Edits to a minibinder against a Massilia head-tail connector protein

The target is a head-tail connector protein from Massilia, or possibly one domain of it: MTTRLIAPPVGMAVSLSAARTAARLNGSDFDAELEIDILAITEDAEFEMQRAIITRSYLATLDRFEQRIRLAPSPLQSVTSIRYLDSDGVERTVPKEDYFVNSVATPGWVEPAIGKQWPAALLRTGAVNVEFISGYGANDGSTPAPIKKYLLAKIKEAYAPAGTATSPHLVRLLDPFKVYS

The starting binder is: GEEEIERIRITLKILRMIIKMILAMREYLYSKDDFSDEDEKIIDILQPQKRYAAKEHRKYRRELIRAKQQ

Here is the predicted structure of the unmutated complex.
């Protein structure tokens, strides 16, 4: 199974205003620098957690249906569509009522609804395509408070005076969100 | 002086471009239909490069703040 980003996130995980406050910056003179720090710190947190913070769209491509299709990164918001090539090579869409989405699990997953089965698909590379959405929401207001606290603490640390001690324990704020395999 | 500040600003701009290019390259590689083990190796090389550029960006940003306060 190959999963790829097909629609990138638009918003930021913390607001520029909150980041300025954490950095102890007045005004916008360092906004270009601060935006890069937010981007880099957010990306590192996403890798640490194996999670998408700001909402984005993915396409998972499989060679055949599996009984339960696990969809990463977490958290799964929704499944937009499940498309497949039938045995005649014609593209079909699985009706939404024919599958069940578990968006609470980590990672989320999809399986046939009660009394349903996955349709017969052509046995070939990339025959099944699942379009899905992951993330906590579209903007910083949706970022969970412990993640937001971590990001702002890392920004504060990045803007602290030279020689200020860094805390190796800040990453523990992410522990409740880590996906262990 | 002013020449020092301008050199630091140019350096910061270059570092921002490098970081953005690495992130764009990773997004491209992940979005490929034919994503390969070689693409994953390239991503593994790019990760420490991005982190180094971010560290250097933080360093020069501190120098800019200090230079502007003199």
């Amino acid at each position: 199974m190959t999963t790829r980003l097909i629609a990138p996130p638009v918003g930021m995980a913390v607001s520029l205003s909150a980041a300025r406050t954490a950095a102890r910056l007045n005004g916008s003179d360092f906004d270009a620098e601060l935006e890069i720090d937010i981007l880099a710190i957010t990306e590192d947190a996403e890798f640490e957690m194996q999670r998408a913070i700001i909402t984005r769209s993915y396409l998972a491509t499989l060679d055949r249906f599996e009984q339960r299709i696990r969809l990463a990164p977490s958290p799964l918001q929704s499944v937009t569509s499940i498309r497949y090539l039938d045995s005649d090579g014609v593209e079909r869409t699985v009706p939404k009522e024919d599958y069940f989405v578990n968006s609470v699990a980590t990672p989320g997953w999809v399986e046939p609804a009660i009394g349903k089965q996955w349709p017969a698909a052509l046995l070939r590379t990339g025959a099944v395509n699942v379009e899905f959405i992951s993330g906590y929401g579209a903007n910083d207001g949706s970022t969970p408070a412990p993640i937001k606290k971590y990001l702002l603490a890392k920004i504060k640390e990045a803007y602290a005076p030279a020689g200020t001690a860094t805390s190796p324990h800040l990453v523990r704020l992410l522990d409740p969100f880590k996906v262990y395999s | 002086g002013e020449e020092e500040i301008e050199r630091i600003r140019i350096t910061l701009k270059i570092l921002r471009m490098i970081i953005k290019m690495i992130l764009a390259m990773r997004e491209y590689l992940y979005s490929k239909d034919d994503f390969s083990d070689e693409d994953e190796k390239i991503i593994d090389i790019l990760q420490p490069q991005k982190r180094y550029a971010a560290k250097e960006h933080r360093k020069y940003r501190r120098e800019l703040i200090r230079a502007k306060q003199q």

All structures and effects on binding described here come from computational prediction, and none has been measured in a laboratory.

The first design carries Lys50→Arg, in the binder's second helix. Computed for this edit: weaker binding to the target than the starting binder, which serves as the first reference. Lys50 forms a salt bridge with target Glu43, whereas the variant has no reliable placement on the target. Arginine keeps the positive charge and could in principle make the same bridge, so the old contact does not explain the loss. Lys50 stays.

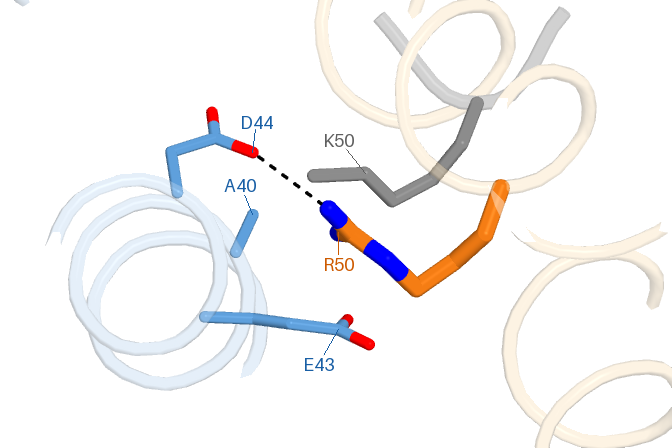
Lys50→Arg near target Ala40, Glu43 and Asp44, with the old side chain in gray, the new one in orange and target residues in blue. Each close-up shows one of several predicted models, with close polar atoms joined by dashes; some don't hold up in repeat predictions, and the text doesn't count them.

The next design combines Glu27→Phe and Tyr30→Gln in the first helix with Lys68→Leu in the second. With these edits, the binder appears in the model to bind the target about as tightly as the reference. Glu27 rests against target Pro8, and Phe27 spreads along the target from Leu5 to Pro8, a nonpolar stretch suited to a ring. Position 30 only brushes the target's strand, before and after. Leu68 gives up the lysine's salt bridge to target Asp29 and just grazes target Phe30. Added packing and lost charge pairing may cancel. None of the edits is kept.

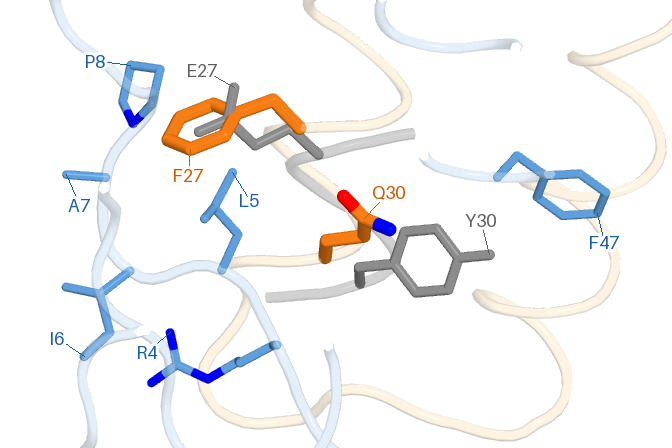
Glu27→Phe and Tyr30→Gln beside target Arg4, Leu5, Ile6, Ala7, Pro8 and Phe47.

For the Arg16→Tyr variant, edited in the first helix, the interface with the target is predicted to bind far worse. Arg16 lies against target Ala32 and Ile36 and pairs its charge with target Glu33. Tyrosine is neutral and more rigid, and the variant finds no dependable bound position. Without one, it is unclear whether the missing charge or the fit of the ring matters in this setting. The reference is unchanged.

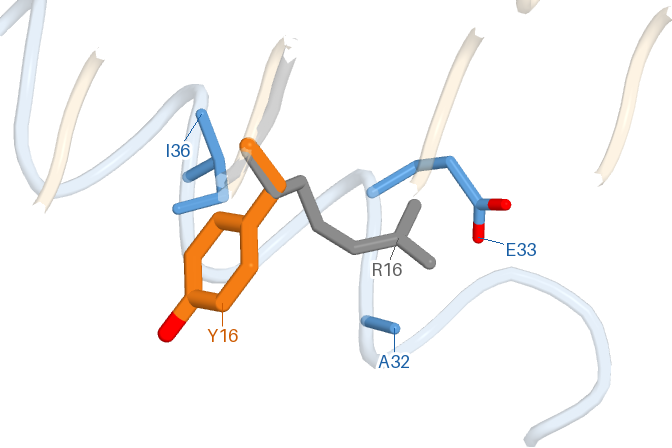
Arg16→Tyr, with the variant laid onto the earlier design's pose, beside target Ala32, Glu33 and Ile36.

As far as predicted binding to the target goes, Phe35→Tyr, in the loop between the binder's helices, is beneficial. Phe35 has no lasting contact with the target, while Tyr35 packs against target Arg4 on a strand. The edit adds only a hydroxyl, which may make the ring a better neighbor for a charged, partly exposed side chain. This design becomes the reference.

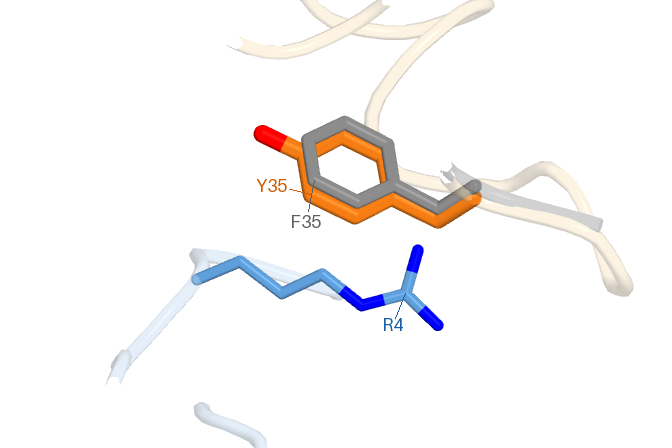
Phe35→Tyr next to target Arg4, with the old binder laid onto the new pose.

The variant assessed next has both Arg16→Tyr and Lys50→Arg, and its computed binding is far weaker than that of the reference. The original residues form salt bridges to target Glu33 and Glu43, respectively, and with both replaced the binder cannot be placed with confidence. Each edit has already been unfavorable alone, and Tyr35 evidently does not make up for the pair. Both are dropped.

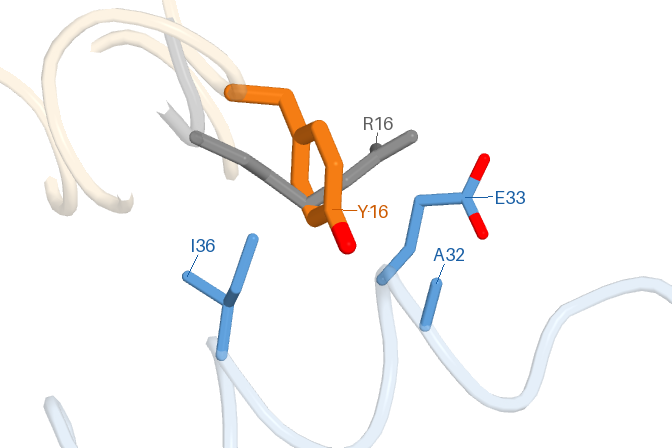
Arg16→Tyr in the double variant, near target Ala32, Glu33 and Ile36.

The predicted outcome of Leu23→Phe in the first helix, together with Asp37→Glu and Arg58→Phe in the second, is a large loss of binding to the target. In the reference, binder Leu23 grazes target Leu39, binder Arg58 grazes target Asp37, and the binder's own Asp37 has no stable partner. The variant yields no trustworthy complex. Such light contacts do not account for the loss, and this design cannot assign it to one edit. The reference stands.

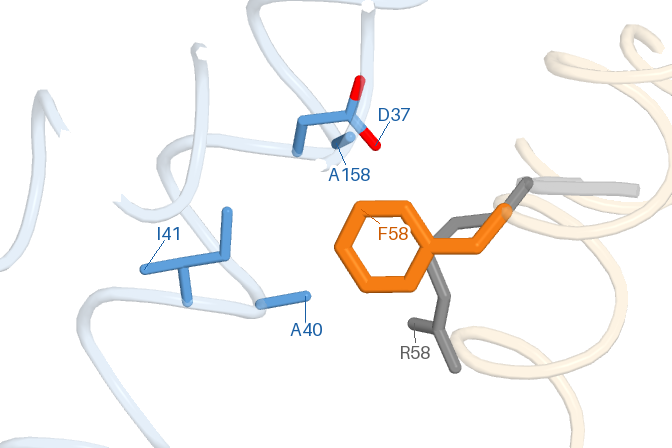
Arg58→Phe with target Asp37, Ala40, Ile41 and Ala158.

Computed for Arg16→Tyr with Arg66→Ala: much weaker binding to the target. Binder Arg66, late in the second helix, makes no consistent target contact, whereas Arg16 holds target Ala32, Glu33 and Ile36. Again no reliable pose emerges. The result resembles that of Tyr16 alone, so it says little about Ala66. Neither edit is carried forward.

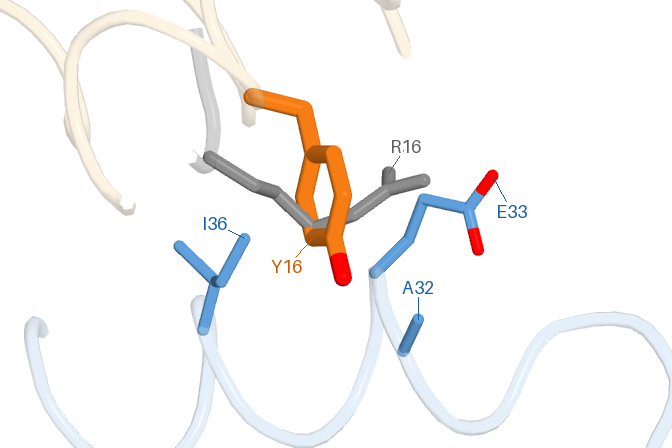
Arg16→Tyr, in the variant that also has Arg66→Ala, near target Ala32, Glu33 and Ile36.

With Leu23→Phe alone, the binder appears in the model to bind the target far less tightly. The leucine's slight touch on target Leu39 gives way to an uncertain placement of the whole binder. This edit is therefore enough to produce a loss like that of the earlier triple variant. One possibility is that the larger ring fits poorly among its present neighbors. Leu23 stays.

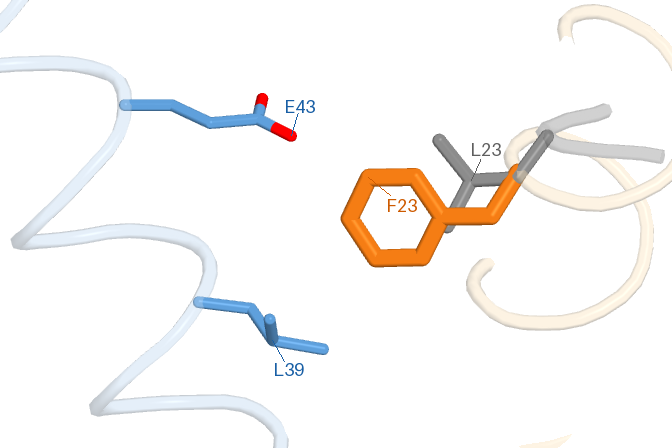
Leu23→Phe beside target Leu39 and Glu43.

For the variant with Ser36→Asp in the loop and Arg66→Ala and Lys68→Gln in the second helix, the interface is predicted to bind far worse. Of these binder residues only Lys68 has a steady contact, its salt bridge to target Asp29, and the variant has no convincing docked position. That bridge is a doubtful explanation, since the design with Leu68 lost it without harm. All three edits make the binder more negative, which may be unhelpful against an acidic target surface. They are discarded.

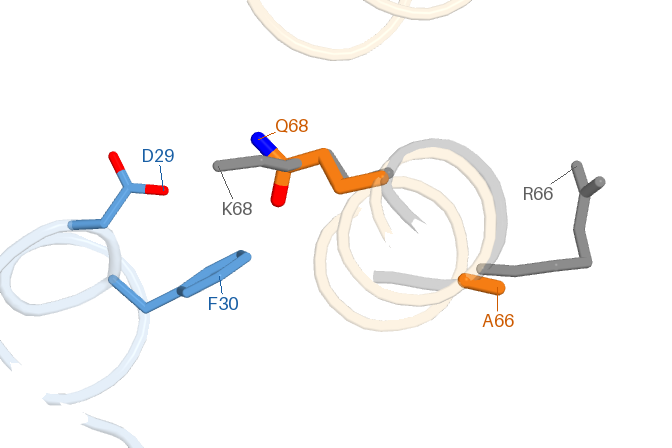
Lys68→Gln and Arg66→Ala, with the variant laid onto the earlier design's pose, and target Asp29 and Phe30.

As far as computed binding goes, the combination of Asp37→Glu, Ala54→Thr and Arg58→Phe, all in the second helix, is beneficial. Binder Glu37 remains without a stable partner, Thr54 just reaches target Ala40, which the alanine did not, and Phe58 grazes target Asp37 as the arginine did. Elsewhere, binder Arg62 gains a hydrogen bond to the backbone of target Ala160. The edits may help the helix settle against that target loop, but none can be credited separately. This design is the new reference.

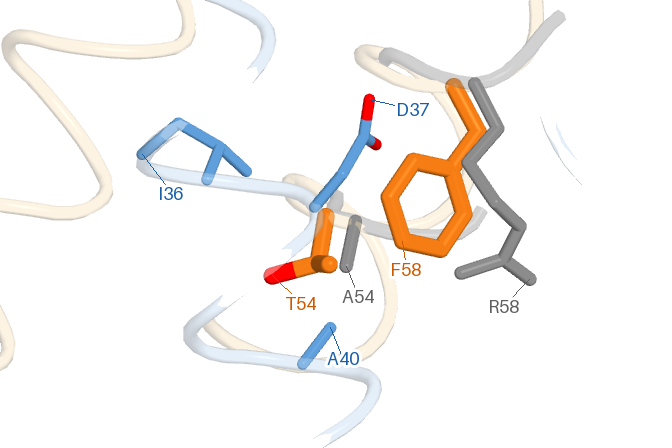
Arg58→Phe and Ala54→Thr facing target Ile36, Asp37 and Ala40.

Leu23→Phe is now assessed on this reference, and its predicted binding is far weaker than that of the reference itself. This time there is a pose to inspect. Where the leucine only skims target Leu39, Phe23 packs against Leu39 and Glu43, but binder Arg62 loses its hydrogen bond to target Ala160. The ring may be accommodated at the expense of the fit elsewhere, so more local contact need not mean a better interface. The edit is not kept.

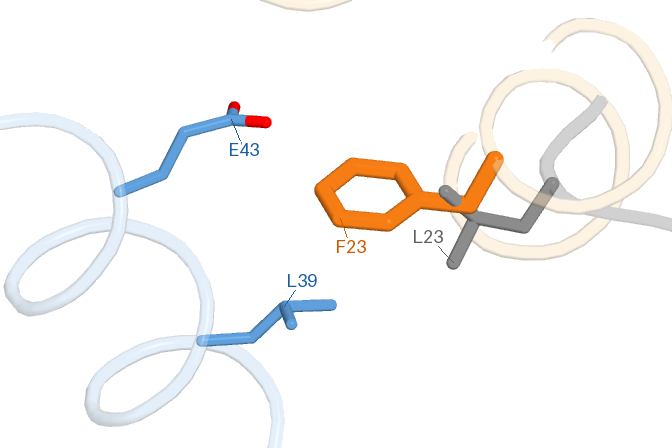
Leu23→Phe on the updated reference, with target Leu39 and Glu43.

The modelled outcome of Lys50→Arg with Thr54→Tyr is a gain in binding to the target. Arg50 preserves the salt bridge to target Glu43. Tyr54 extends the threonine's faint contact with target Ala40 into packing across Ile36, Leu39 and Ala40, a hydrophobic patch on the target helix that suits an aromatic ring. This is a plausible source of the gain, though the edits are not separated here. Arginine at 50, unfavorable earlier, is at least tolerated in this company. Both edits enter the reference.

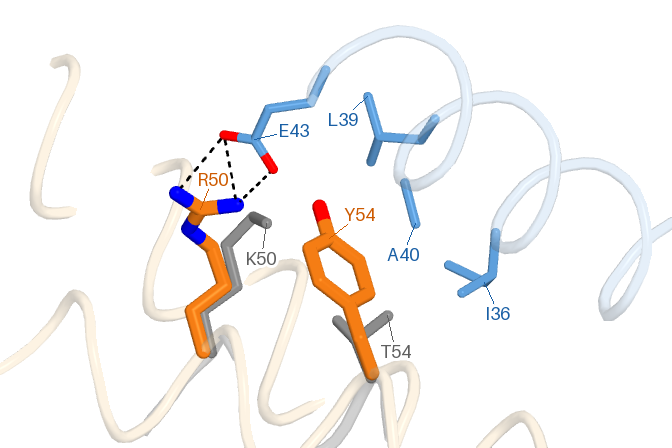
Thr54→Tyr and Lys50→Arg against target Ile36, Leu39, Ala40 and Glu43.

Computed for Arg26→Gln, Tyr35→His and Phe58→Tyr together: essentially unaltered binding to the target. In the first helix, Gln26 loses the arginine's now marginal contact with target Glu43. His35 packs against target Arg4 as the tyrosine does, suggesting that another polar ring can serve there. Tyr58 trades a light touch on target Asp37 for packing on Ala158, and binder Arg51 gains salt bridges to target Glu43 and Asp44. The added contacts bring no net benefit, and the reference is retained.

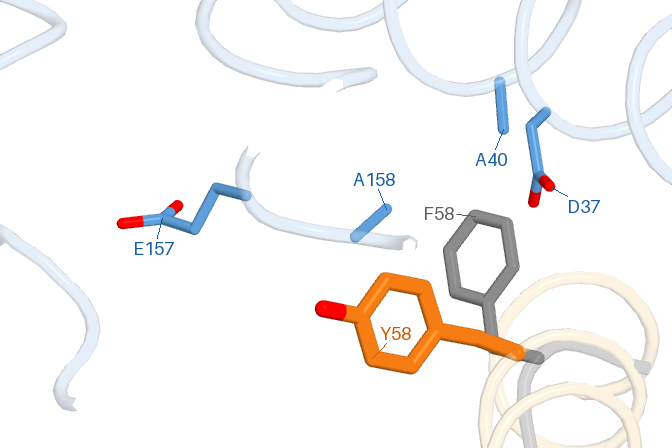
Phe58→Tyr among target Asp37, Ala40, Glu157 and Ala158.

With Arg16→Ser, Glu27→Ile and Phe58→Glu, the binder appears in the model to bind about as tightly as before. Ser16 keeps contact with target Ile36 but loses Ala32 and the salt bridge to Glu33. Ile27 adds target Leu5 to the existing contact with Pro8, and Glu58 skims target Ala158 instead of Asp37. Binder Arg50 gains a bridge to target Asp44, while binder Arg61 loses one to target Asp37. A positive charge at 16 thus seems dispensable here, perhaps because other contacts compensate. These edits are not adopted.

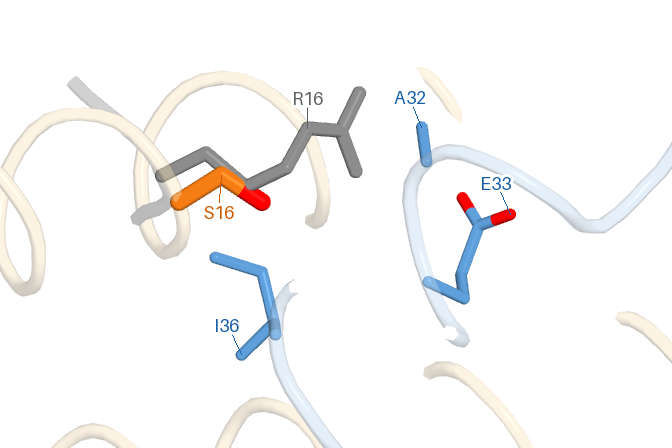
Arg16→Ser beside target Ala32, Glu33 and Ile36.

For the variant with Arg26→Asp, Glu27→Asp and Ile65→Thr, the interface is predicted to bind far worse. The two aspartates lose their predecessors' contacts with target Glu43 and Pro8. Near the end of the second helix, Ile65 packs against target Phe30 and Tyr159, while the smaller, more polar Thr65 meets Pro161 instead. The binder shifts, and its Tyr30 loses a backbone hydrogen bond to target Arg4. Both an acid near target Glu43 and reduced hydrophobic packing could contribute. The reference stays as it is.

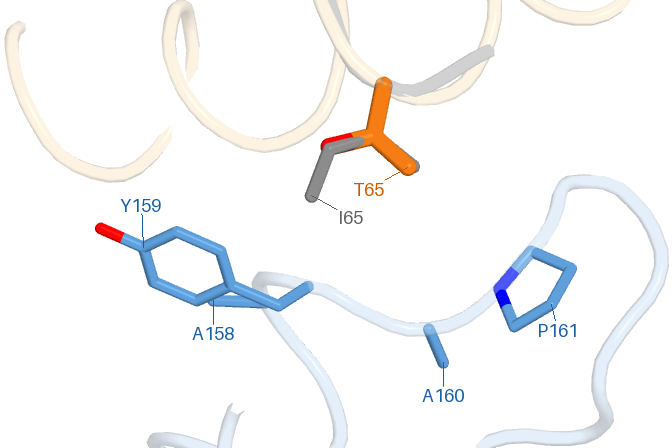
Ile65→Thr with target Ala158, Tyr159, Ala160 and Pro161, the old binder laid onto the new pose.

As far as predicted binding goes, making Arg16→Tyr, Leu23→Phe and Tyr54→Thr together is beneficial. Tyr16 gives up the salt bridge and the contact with target Ala32, but packs against Glu33 and Ile36. Phe23 goes from grazing target Leu39 to covering Ile36, Leu39 and Ala40, the patch that Tyr54 occupied, while Thr54 keeps only Ala40. The pose shifts: binder Lys20 reaches target Ile36, binder Glu40 engages target Thr2 and the backbone of Thr3, and binder Glu27 leaves target Pro8.

Room at 54 cannot be the whole explanation, because Phe23 was unfavorable beside Thr54 before. Tyr16 and Phe23 have each been costly without the other, so they may support the shifted pose jointly, possibly helped by Arg50. All three edits are carried into the reference.

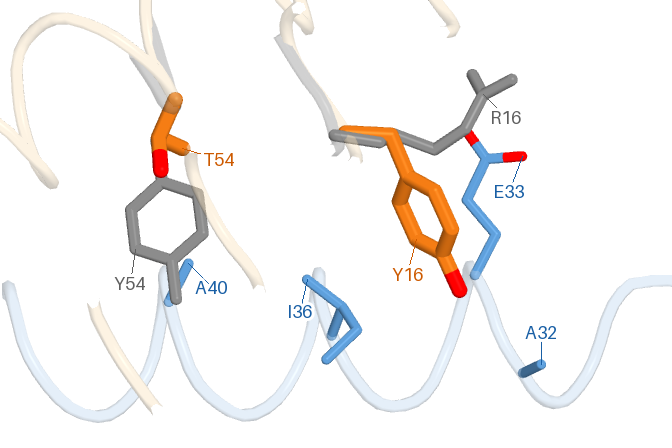
Arg16→Tyr and Tyr54→Thr with target Ala32, Glu33, Ile36 and Ala40, the old binder laid onto the new pose.

It is the Ile42→Lys variant that is assessed next, and its computed binding is on par with that of the reference. Neither residue at this position in the binder's second helix makes a lasting target contact, which is consistent with the lack of effect. The edit is not kept.

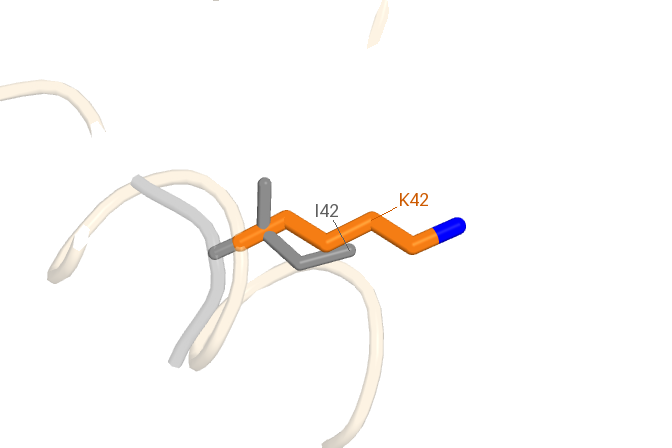
Ile42→Lys, with no target residue close enough to be drawn.

The best design overall is the reference established by Arg16→Tyr, Leu23→Phe and Tyr54→Thr: GEEEIERIRITLKILYMIIKMIFAMREYLYSKDDYSEEDEKIIDILQPQRRYATKEHFKYRRELIRAKQQ

Relative to the start, it carries Arg16→Tyr, Leu23→Phe, Phe35→Tyr, Asp37→Glu, Lys50→Arg, Ala54→Thr and Arg58→Phe. It is predicted to bind far better than the starting binder, and its interface is modelled with confidence.

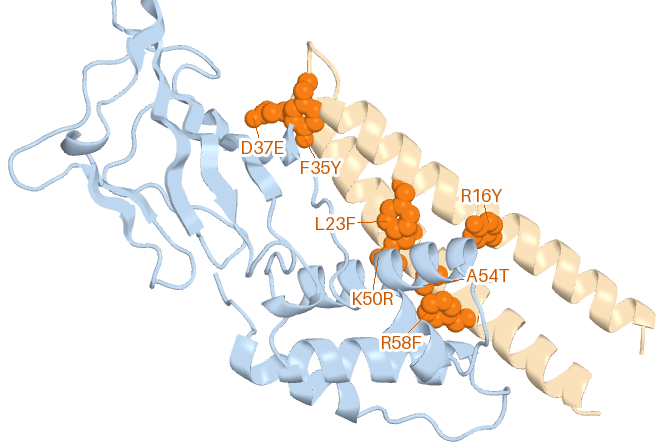
The whole final complex, with the target in pale blue, the binder in pale orange and side chains that differ from the start as orange spheres.

The predictions favor a binder that covers the target's hydrophobic patch at Ile36, Leu39 and Ala40 with an aromatic ring, either Tyr54 or, in the best design, Phe23 accompanied by Tyr16 and a small Thr54. They also favor positive side chains facing the surrounding acids. Binder Arg26, Arg50 and Arg51 meet target Glu43 or Asp44, and binder Arg61 bridges target Glu33 and Asp37.

At one end of the interface, the target's strand is held by binder Glu37 and Glu40 at Thr2, by backbone hydrogen bonds from binder Tyr30 and Lys32 to Arg4, and by a ring at binder position 35, where tyrosine is preferred to phenylalanine. At the other end, binder Arg62 donates hydrogen bonds to the target backbone between Glu157 and Thr164, and hydrophobic Ile65 packs against target Tyr159 and Pro161. Binder Phe58 lies against target Asp37, Ile41 and Ala158, although this position tolerated other side chains in combination.

The predictions argue against introducing Tyr16 or Phe23 without the other. Less certainly, since these edits came in groups, they argue against making the binder more negative near the target's acids or shrinking Ile65. The same side chain can be costly in one setting and part of a gain in another, so they favor choosing the residues around the hydrophobic patch as a set.